Side-chain edits to a minibinder against SpoVG

The site on the putative septation protein SpoVG poses a mixed chemical problem: its strands and loops present hydrophobic side chains among charges of both signs, so a binder must cover nonpolar surface while accommodating polar groups. The starting design is a helical minibinder of 90 residues. All structures and binding effects described here are computed, and none is measured.

Target sequence: MQITDVRIRKITSEGKMKAIVSVTFDNEFVVHDIKVIEGQNGLFIAMPSRKTPDGEFKDIAHPINTATREKIQSAILAEYEKVKNEEETKTETEE

Starting binder sequence: SNEDDEDIDNIIDRAIRRFRRYVRDTNKRRILRRNEEPFKEILRDFVREFIEENEEEEEVDEATLFSIALGYLQYLVDRAAREEEEEEEQ

In silico complex, binder last:
Amino acid sequence: MQITDVRIRKITSEGKMKAIVSVTFDNEFVVHDIKVIEGQNGLFIAMPSRKTPDGEFKDIAHPINTATREKIQSAILAEYEKVKNEEETKTETEE
Amino acid sequence: SNEDDEDIDNIIDRAIRRFRRYVRDTNKRRILRRNEEPFKEILRDFVREFIEENEEEEEVDEATLFSIALGYLQYLVDRAAREEEEEEEQ
């Protein structure tokens, strides 16, 4: 499984929610609404979830092993850092 | 308020239940079992702060809070697993 595109859909410089991203796998499948979150000691990702009619919560997509999680997370965080640096070098107005 | 704390605890309990359902790694299950209460405390504080931070900016629904709690739980377990691995190398 190859990560073939990462798109930063929204980015913020303040607060714990740093970005909302989409990830494309093998140029064939996309997962939307993955969030980049700042925890106490580093960034982590939150997979998209929904509330079911019976009041439960279900993640729509989820890596099931550490290697896959780290692969997805590393690709997302690399793109996040790149886009964040572009935003910081603008150093212009509101943000 | 006590209602907000109960809602946060409910979200955290559901995140833990979800983790146990999907995570097959015996070592990660053991780490959660041994650290459940301290991890719950960390999650509780984080979710509370997240809610307060976003009160007036964006709607933060329960599904989003669930996803954040589950994601942070996975991060804590993964970090603890790496720390154990490093200790074994010494």
């Amino acid at each position: 499984m190859q990560i073939t595109d990462v798109r930063i859909r929204k980015i913020t410089s303040e607060g714990k929610m740093k970005a909302i991203v989409s990830v494309t796998f093998d140029n064939e499948f996309v997962v939307h609404d993955i969030k980049v979150i700042e925890g106490q000691n580093g960034l982590f990702i939150a997979m998209p979830s929904r509330k079911t009619p019976d009041g439960e919560f279900k993640d729509i997509a989820h890596p099931i092993n550490t290697a896959t999680r780290e692969k997805i997370q590393s690709a997302i965080l690399a793109e996040y850092e790149k886009v964040k640096n572009e935003e910081e070098t603008k150093t212009e107005t509101e943000e | 308020s006590n209602e907000d704390d109960e809602d946060i605890d409910n979200i955290i309990d559901r995140a833990i239940r979800r983790f146990r359902r999907y995570v097959r790694d015996t070592n990660k299950r053991r780490i959660l079992r041994r650290n459940e209460e301290p991890f719950k405390e960390i999650l509780r504080d984080f979710v509370r702060e997240f809610i307060e931070e976003n009160e007036e900016e964006e709607e933060v629904d329960e599904a989003t809070l669930f996803s954040i709690a589950l994601g942070y739980l996975q991060y804590l377990v993964d970090r603890a697993a790496r720390e154990e691995e490093e200790e074994e190398e010494q």

Each round compares one edit with the parent, the best design so far. Round 1 puts arginine in place of Glu58, a binder loop residue that forms a salt bridge with target Lys10. In silico, the edit should not alter affinity, and it is not kept. The arginine finds no lasting partner, which suggests that the original bridge contributes little.

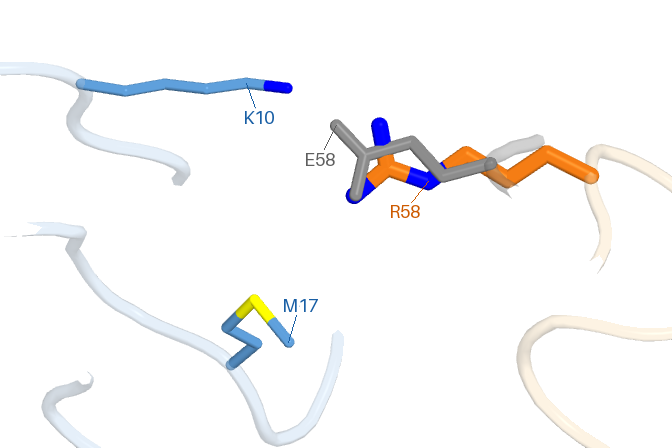
Arginine (orange) in place of binder Glu58 (gray), with target Lys10 and Met17 (blue). Throughout, dashed lines are the polar contacts of just the one model drawn; the discussion ignores those that don't recur across predictions.

Round 2 puts histidine in place of Tyr75, which reaches from the binder's third helix to touch target Phe44 and hydrogen-bond to the backbone of target Asn41. Predicted association is on par with the parent, which stays. Histidine retains only the Phe44 contact, so the hydrogen bond appears dispensable.

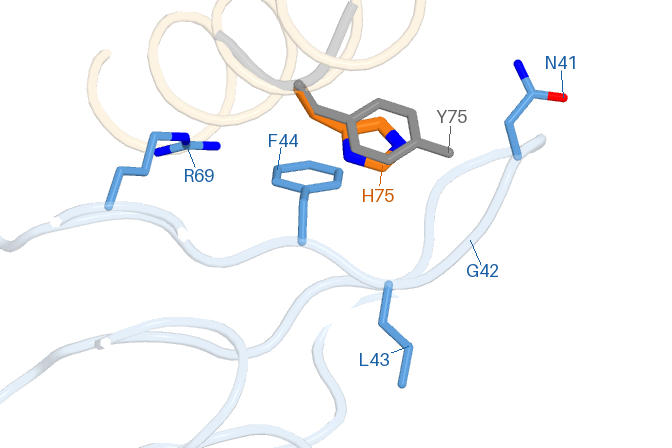
Histidine in place of binder Tyr75, near target Asn41 and Phe44.

Round 3 puts tryptophan in place of Arg14, a first-helix residue that hydrogen-bonds to the backbone of target Gly55 and rests against target Phe57. The complex is predicted to form more readily, and this design becomes the parent. Tryptophan lies against target Glu56 and Phe57, and binder Ile11 now reaches Phe57 while binder Ala63 leaves it. Binder Arg17 loses its salt bridge to target Glu56, and binder Lys28 no longer sits near the like charge of target Arg69. The broad indole ring plausibly covers the Phe57 region well enough to outweigh the lost polar contacts.

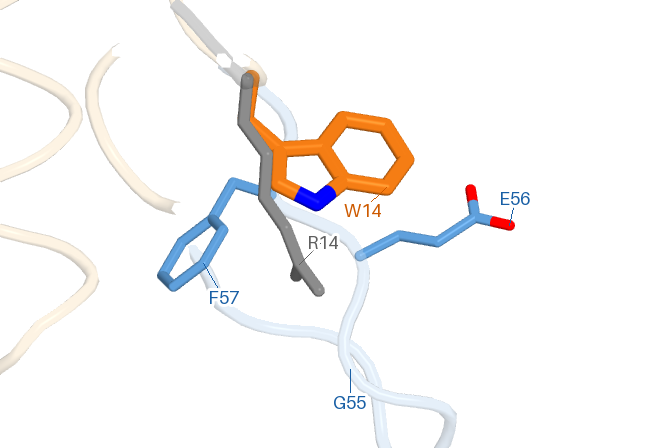
Tryptophan in place of binder Arg14, with target Gly55, Glu56 and Phe57.

Round 4 puts arginine in place of Tyr22, a first-helix residue that touches target Asp59 and His62 and hydrogen-bonds to the aspartate. The computed effect on binding is an improvement, and the edit is carried forward alongside Trp14. Arginine keeps the His62 contact and forms a salt bridge with Asp59. A charged partner probably suits that carboxylate better than a neutral hydroxyl does, even though binder Lys28 again approaches target Arg69.

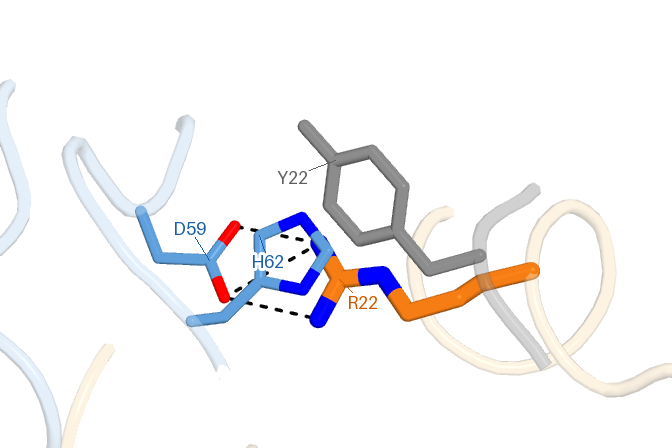
Arginine in place of binder Tyr22, with target Asp59 and His62.

Round 5 puts aspartate in place of Glu59, a binder loop residue with no persistent target contact. In the model, affinity should be unchanged, and the parent stands. Aspartate gains a salt bridge to target Lys10, but an ion pair from a loop may barely repay its cost in lost hydration and mobility.

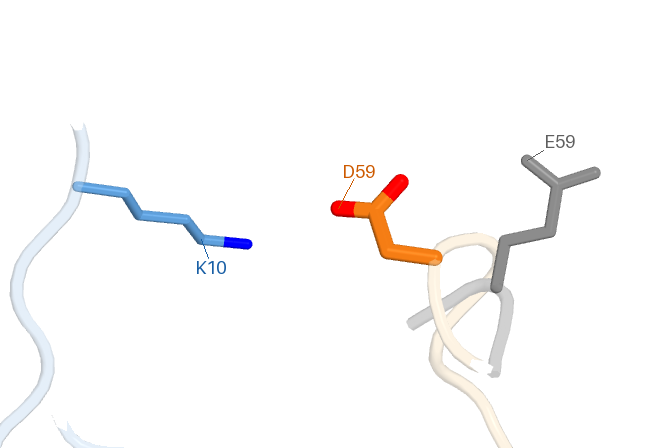
Aspartate in place of binder Glu59, with target Lys10.

Round 6 puts aspartate in place of Glu49, a second-helix residue that lies along target Lys16 and pairs with its charge. Modelled association matches that of the parent, which is retained. The shorter acid only grazes Lys16. Binder Glu53 also engages that lysine, which may cushion the loss.

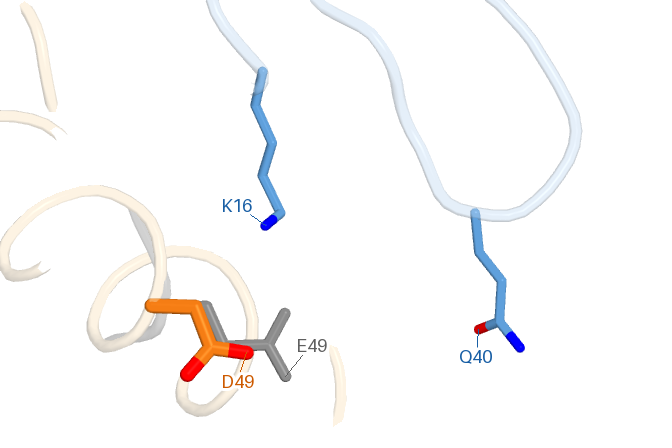
Aspartate in place of binder Glu49, with target Lys16 and Gln40.

Round 7 puts serine in place of Gln74, a third-helix residue that touches and hydrogen-bonds to target Arg69. The complex is expected to form less readily, so glutamine stays. Serine makes no stable target contact; although polar, it is probably too short to reach the arginine.

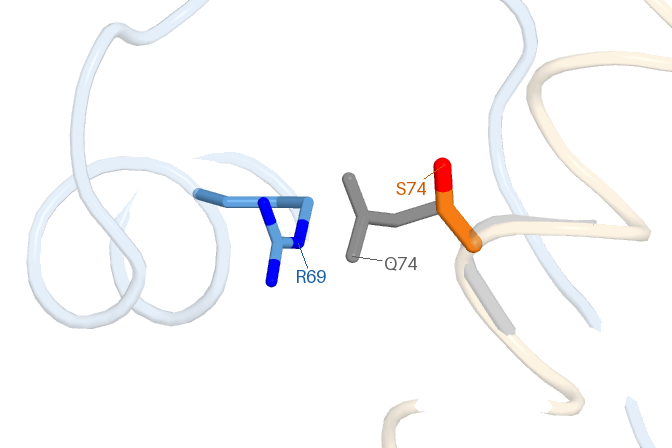
Serine in place of binder Gln74, with target Arg69.

Round 8 puts threonine in place of Glu62, which from the third helix forms a salt bridge with target Lys51 and touches target Phe57. The predicted effect is a reduction in binding, and the edit is dropped. Threonine still meets Phe57 but cannot pair with the lysine's charge, the likely cost. Binder Tyr72 also loses its hydrogen bond to the backbone of target Gln40.

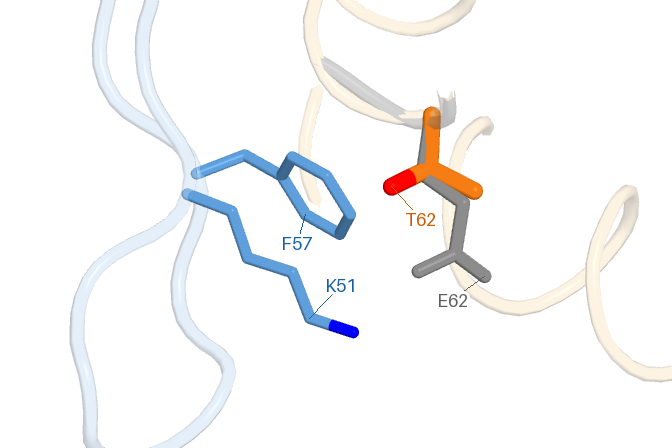
Threonine in place of binder Glu62, with target Lys51 and Phe57.

Round 9 puts phenylalanine in place of binder Tyr75, the residue that touches target Phe44 and bonds to the backbone of target Asn41. By calculation, affinity should stay about the same, and tyrosine remains. The new ring touches both residues without the hydrogen bond, and binder Tyr72 loses its bond to target Gln40. Neither bond seems decisive.

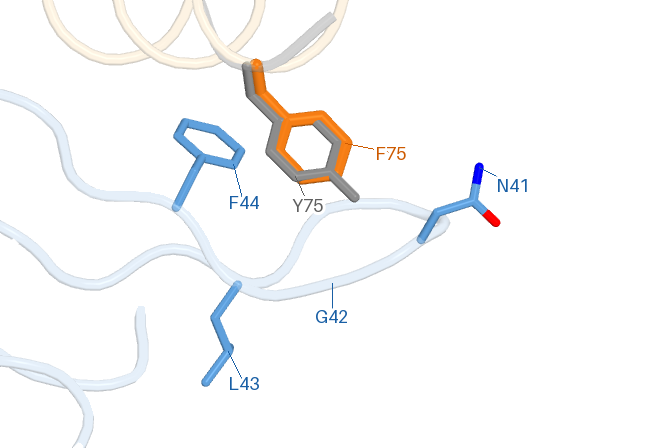
Phenylalanine in place of binder Tyr75, with target Asn41 through Phe44.

Round 10 puts methionine in place of Ile68, a third-helix residue seated against target Ile37. Computed association is level with the parent, which stays. Methionine keeps that contact, while binder Phe46 loses touch with target Glu38, Gly39 and Phe44. Another hydrophobic side chain apparently serves here, though the contacts do not explain why those losses are tolerated.

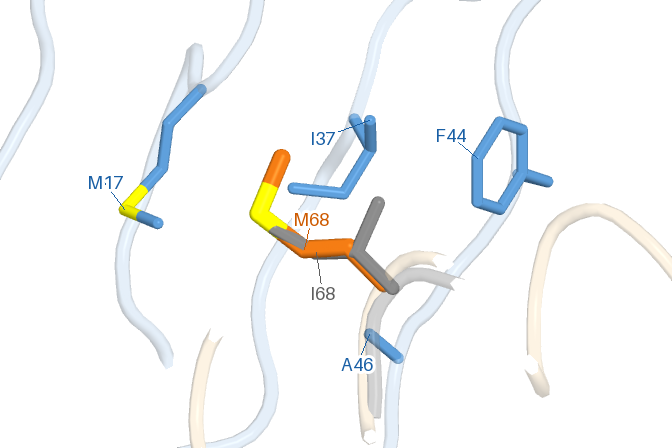
Methionine in place of binder Ile68, with target Met17, Ile37, Phe44 and Ala46.

Round 11 puts alanine in place of Arg79, a third-helix residue that leans on target Asn41. The complex is predicted to form far less readily, and the edit is discarded. Alanine has no lasting target contact, binder Arg18 leaves target Lys58, and binder Gln74 fits less closely against target Arg69. The long arginine may help seat the binder, but its modest direct contact does not account for so large an effect.

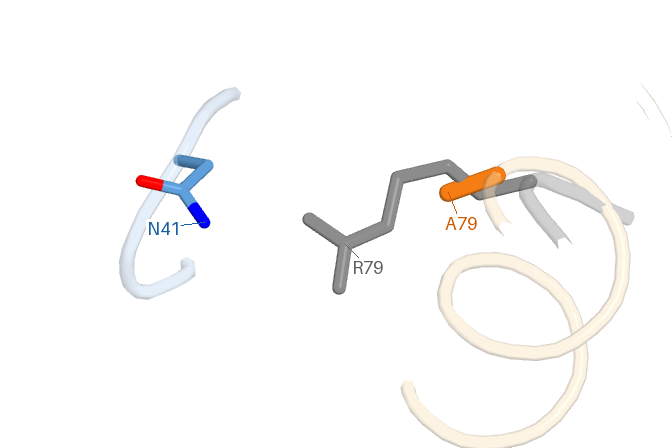
Alanine in place of binder Arg79, with target Asn41.

Round 12 puts alanine in place of binder Tyr75, removing both the ring that meets target Phe44 and the hydrogen bond to target Asn41. The modelled effect on binding is neutral, and the parent is unchanged. Alanine scarcely reaches Phe44. Taken with histidine and phenylalanine, this suggests that even the ring adds little.

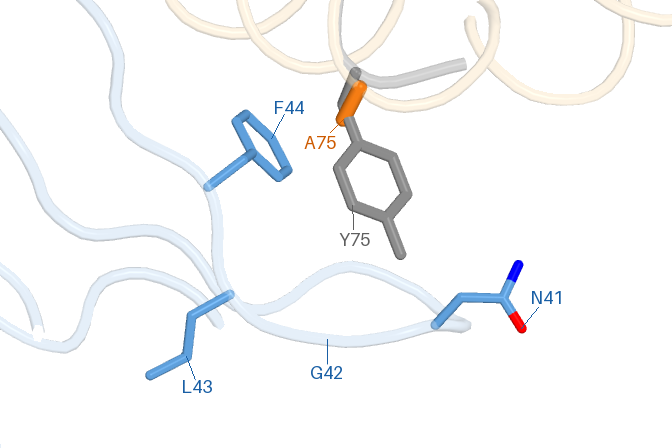
Alanine in place of binder Tyr75, with target Asn41 through Phe44.

Round 13 puts asparagine in place of Phe66, a third-helix residue nestled against target Ser49, Phe57 and Lys58. In silico, the edit should lower affinity sharply, and it is rejected. Asparagine touches only Phe57, and binder Ile11, Trp14 and Arg18 lose contact with target Phe57, Glu56 and Lys58, respectively. New contacts from binder Ala63 to target Ser49 and Phe57, and from binder Ser67 to the backbone of target Met47, do not compensate. The phenyl ring probably anchors a nonpolar cluster that a small amide cannot sustain.

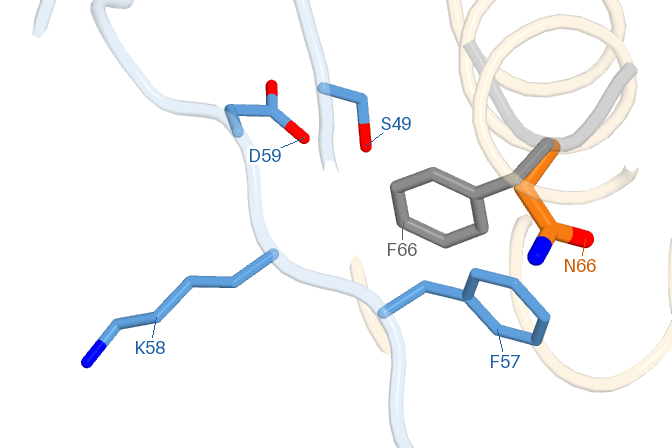
Asparagine in place of binder Phe66, with target Ser49, Phe57, Lys58 and Asp59.

Round 14 puts phenylalanine in place of binder Ile68, the neighbor of target Ile37. Predicted association is comparable to that of the parent, so isoleucine stays. The ring reaches target Met17, Lys35 and Ala46 as well as Ile37, but binder Phe46 again loses target Glu38, Gly39 and Phe44. As with methionine, the patch seems to accommodate a different hydrophobic shape without net gain.

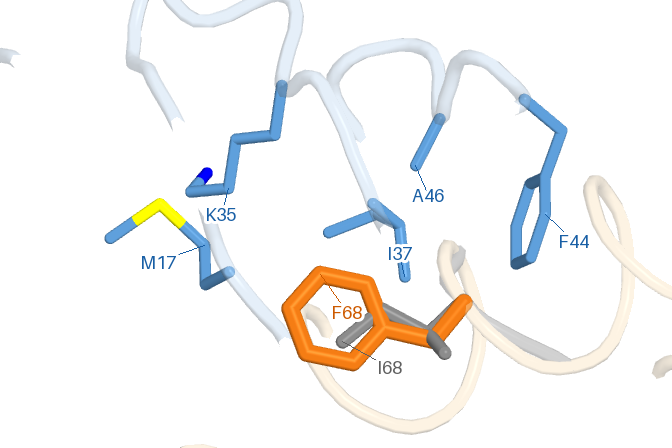
Phenylalanine in place of binder Ile68, with target Met17, Lys35, Ile37, Phe44 and Ala46.

Round 15 puts tryptophan in place of Phe50, a second-helix residue covering target Lys16 and Met17. The complex is expected to form as readily as before, and the edit is not adopted. Tryptophan adds a contact with target Ile37 and binder Glu59 pairs with target Lys35, while binder Phe46 leaves target Gly39. Phenylalanine may already bury most of the useful surface.

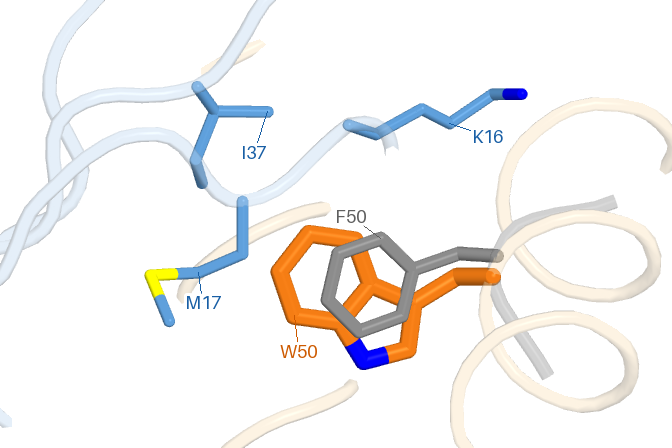
Tryptophan in place of binder Phe50, with target Lys16, Met17 and Ile37.

Round 16 puts histidine in place of Phe46, a second-helix residue surrounded by target Lys16, Ile37, Glu38, Gly39 and Phe44. The computed effect is a large reduction in binding, and the parent stands. Histidine keeps only Gly39 and Phe44. Binder Glu53 loses contact with target Gly15 and the Lys16 backbone, and binder Tyr72 leaves target Gly39, although binder Arg79 gains a hydrogen bond to target Asn41. The smaller, more polar ring probably fills this patch poorly.

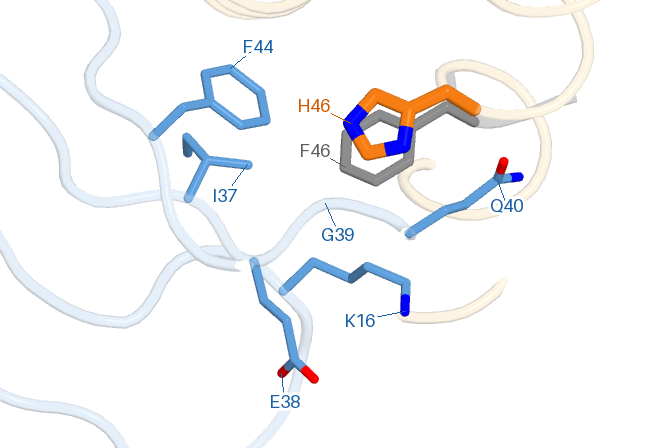
Histidine in place of binder Phe46, with target Lys16, Ile37 through Gln40, and Phe44.

The best design overall carries tryptophan in place of Arg14 and arginine in place of Tyr22. It is predicted to bind better than the starting design, and its interface is modelled with confidence.

Final binder sequence: SNEDDEDIDNIIDWAIRRFRRRVRDTNKRRILRRNEEPFKEILRDFVREFIEENEEEEEVDEATLFSIALGYLQYLVDRAAREEEEEEEQ

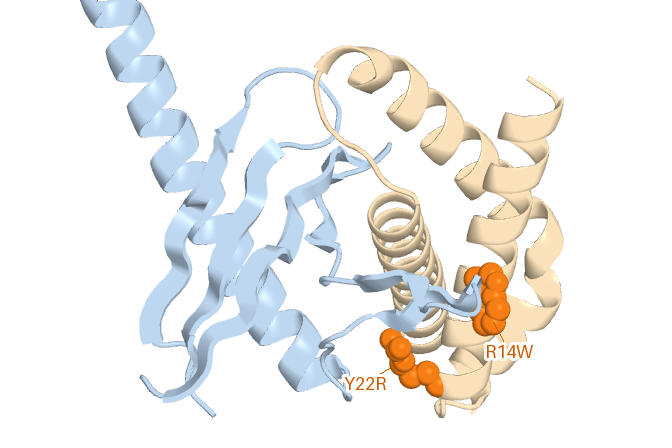
The final complex, with the target pale blue, the binder pale orange, and binder Trp14 and Arg22 as orange spheres.

The predictions favor large hydrophobic rings on two target patches: binder Phe66 and Trp14 around target Phe57, and binder Phe46 against target Ile37 and Phe44. Around these they favor long polar side chains, with binder Arg22, Glu62, Gln74 and Arg79 facing target Asp59, Lys51, Arg69 and Asn41, respectively. They disfavor smaller polar replacements at binder positions 46 and 66, and short neutral ones at 62, 74 and 79. Binder positions 49, 50, 58, 59, 68 and 75 tolerate the edits tried, but neither added bulk at 50 or 68 nor a new loop salt bridge improves predicted binding.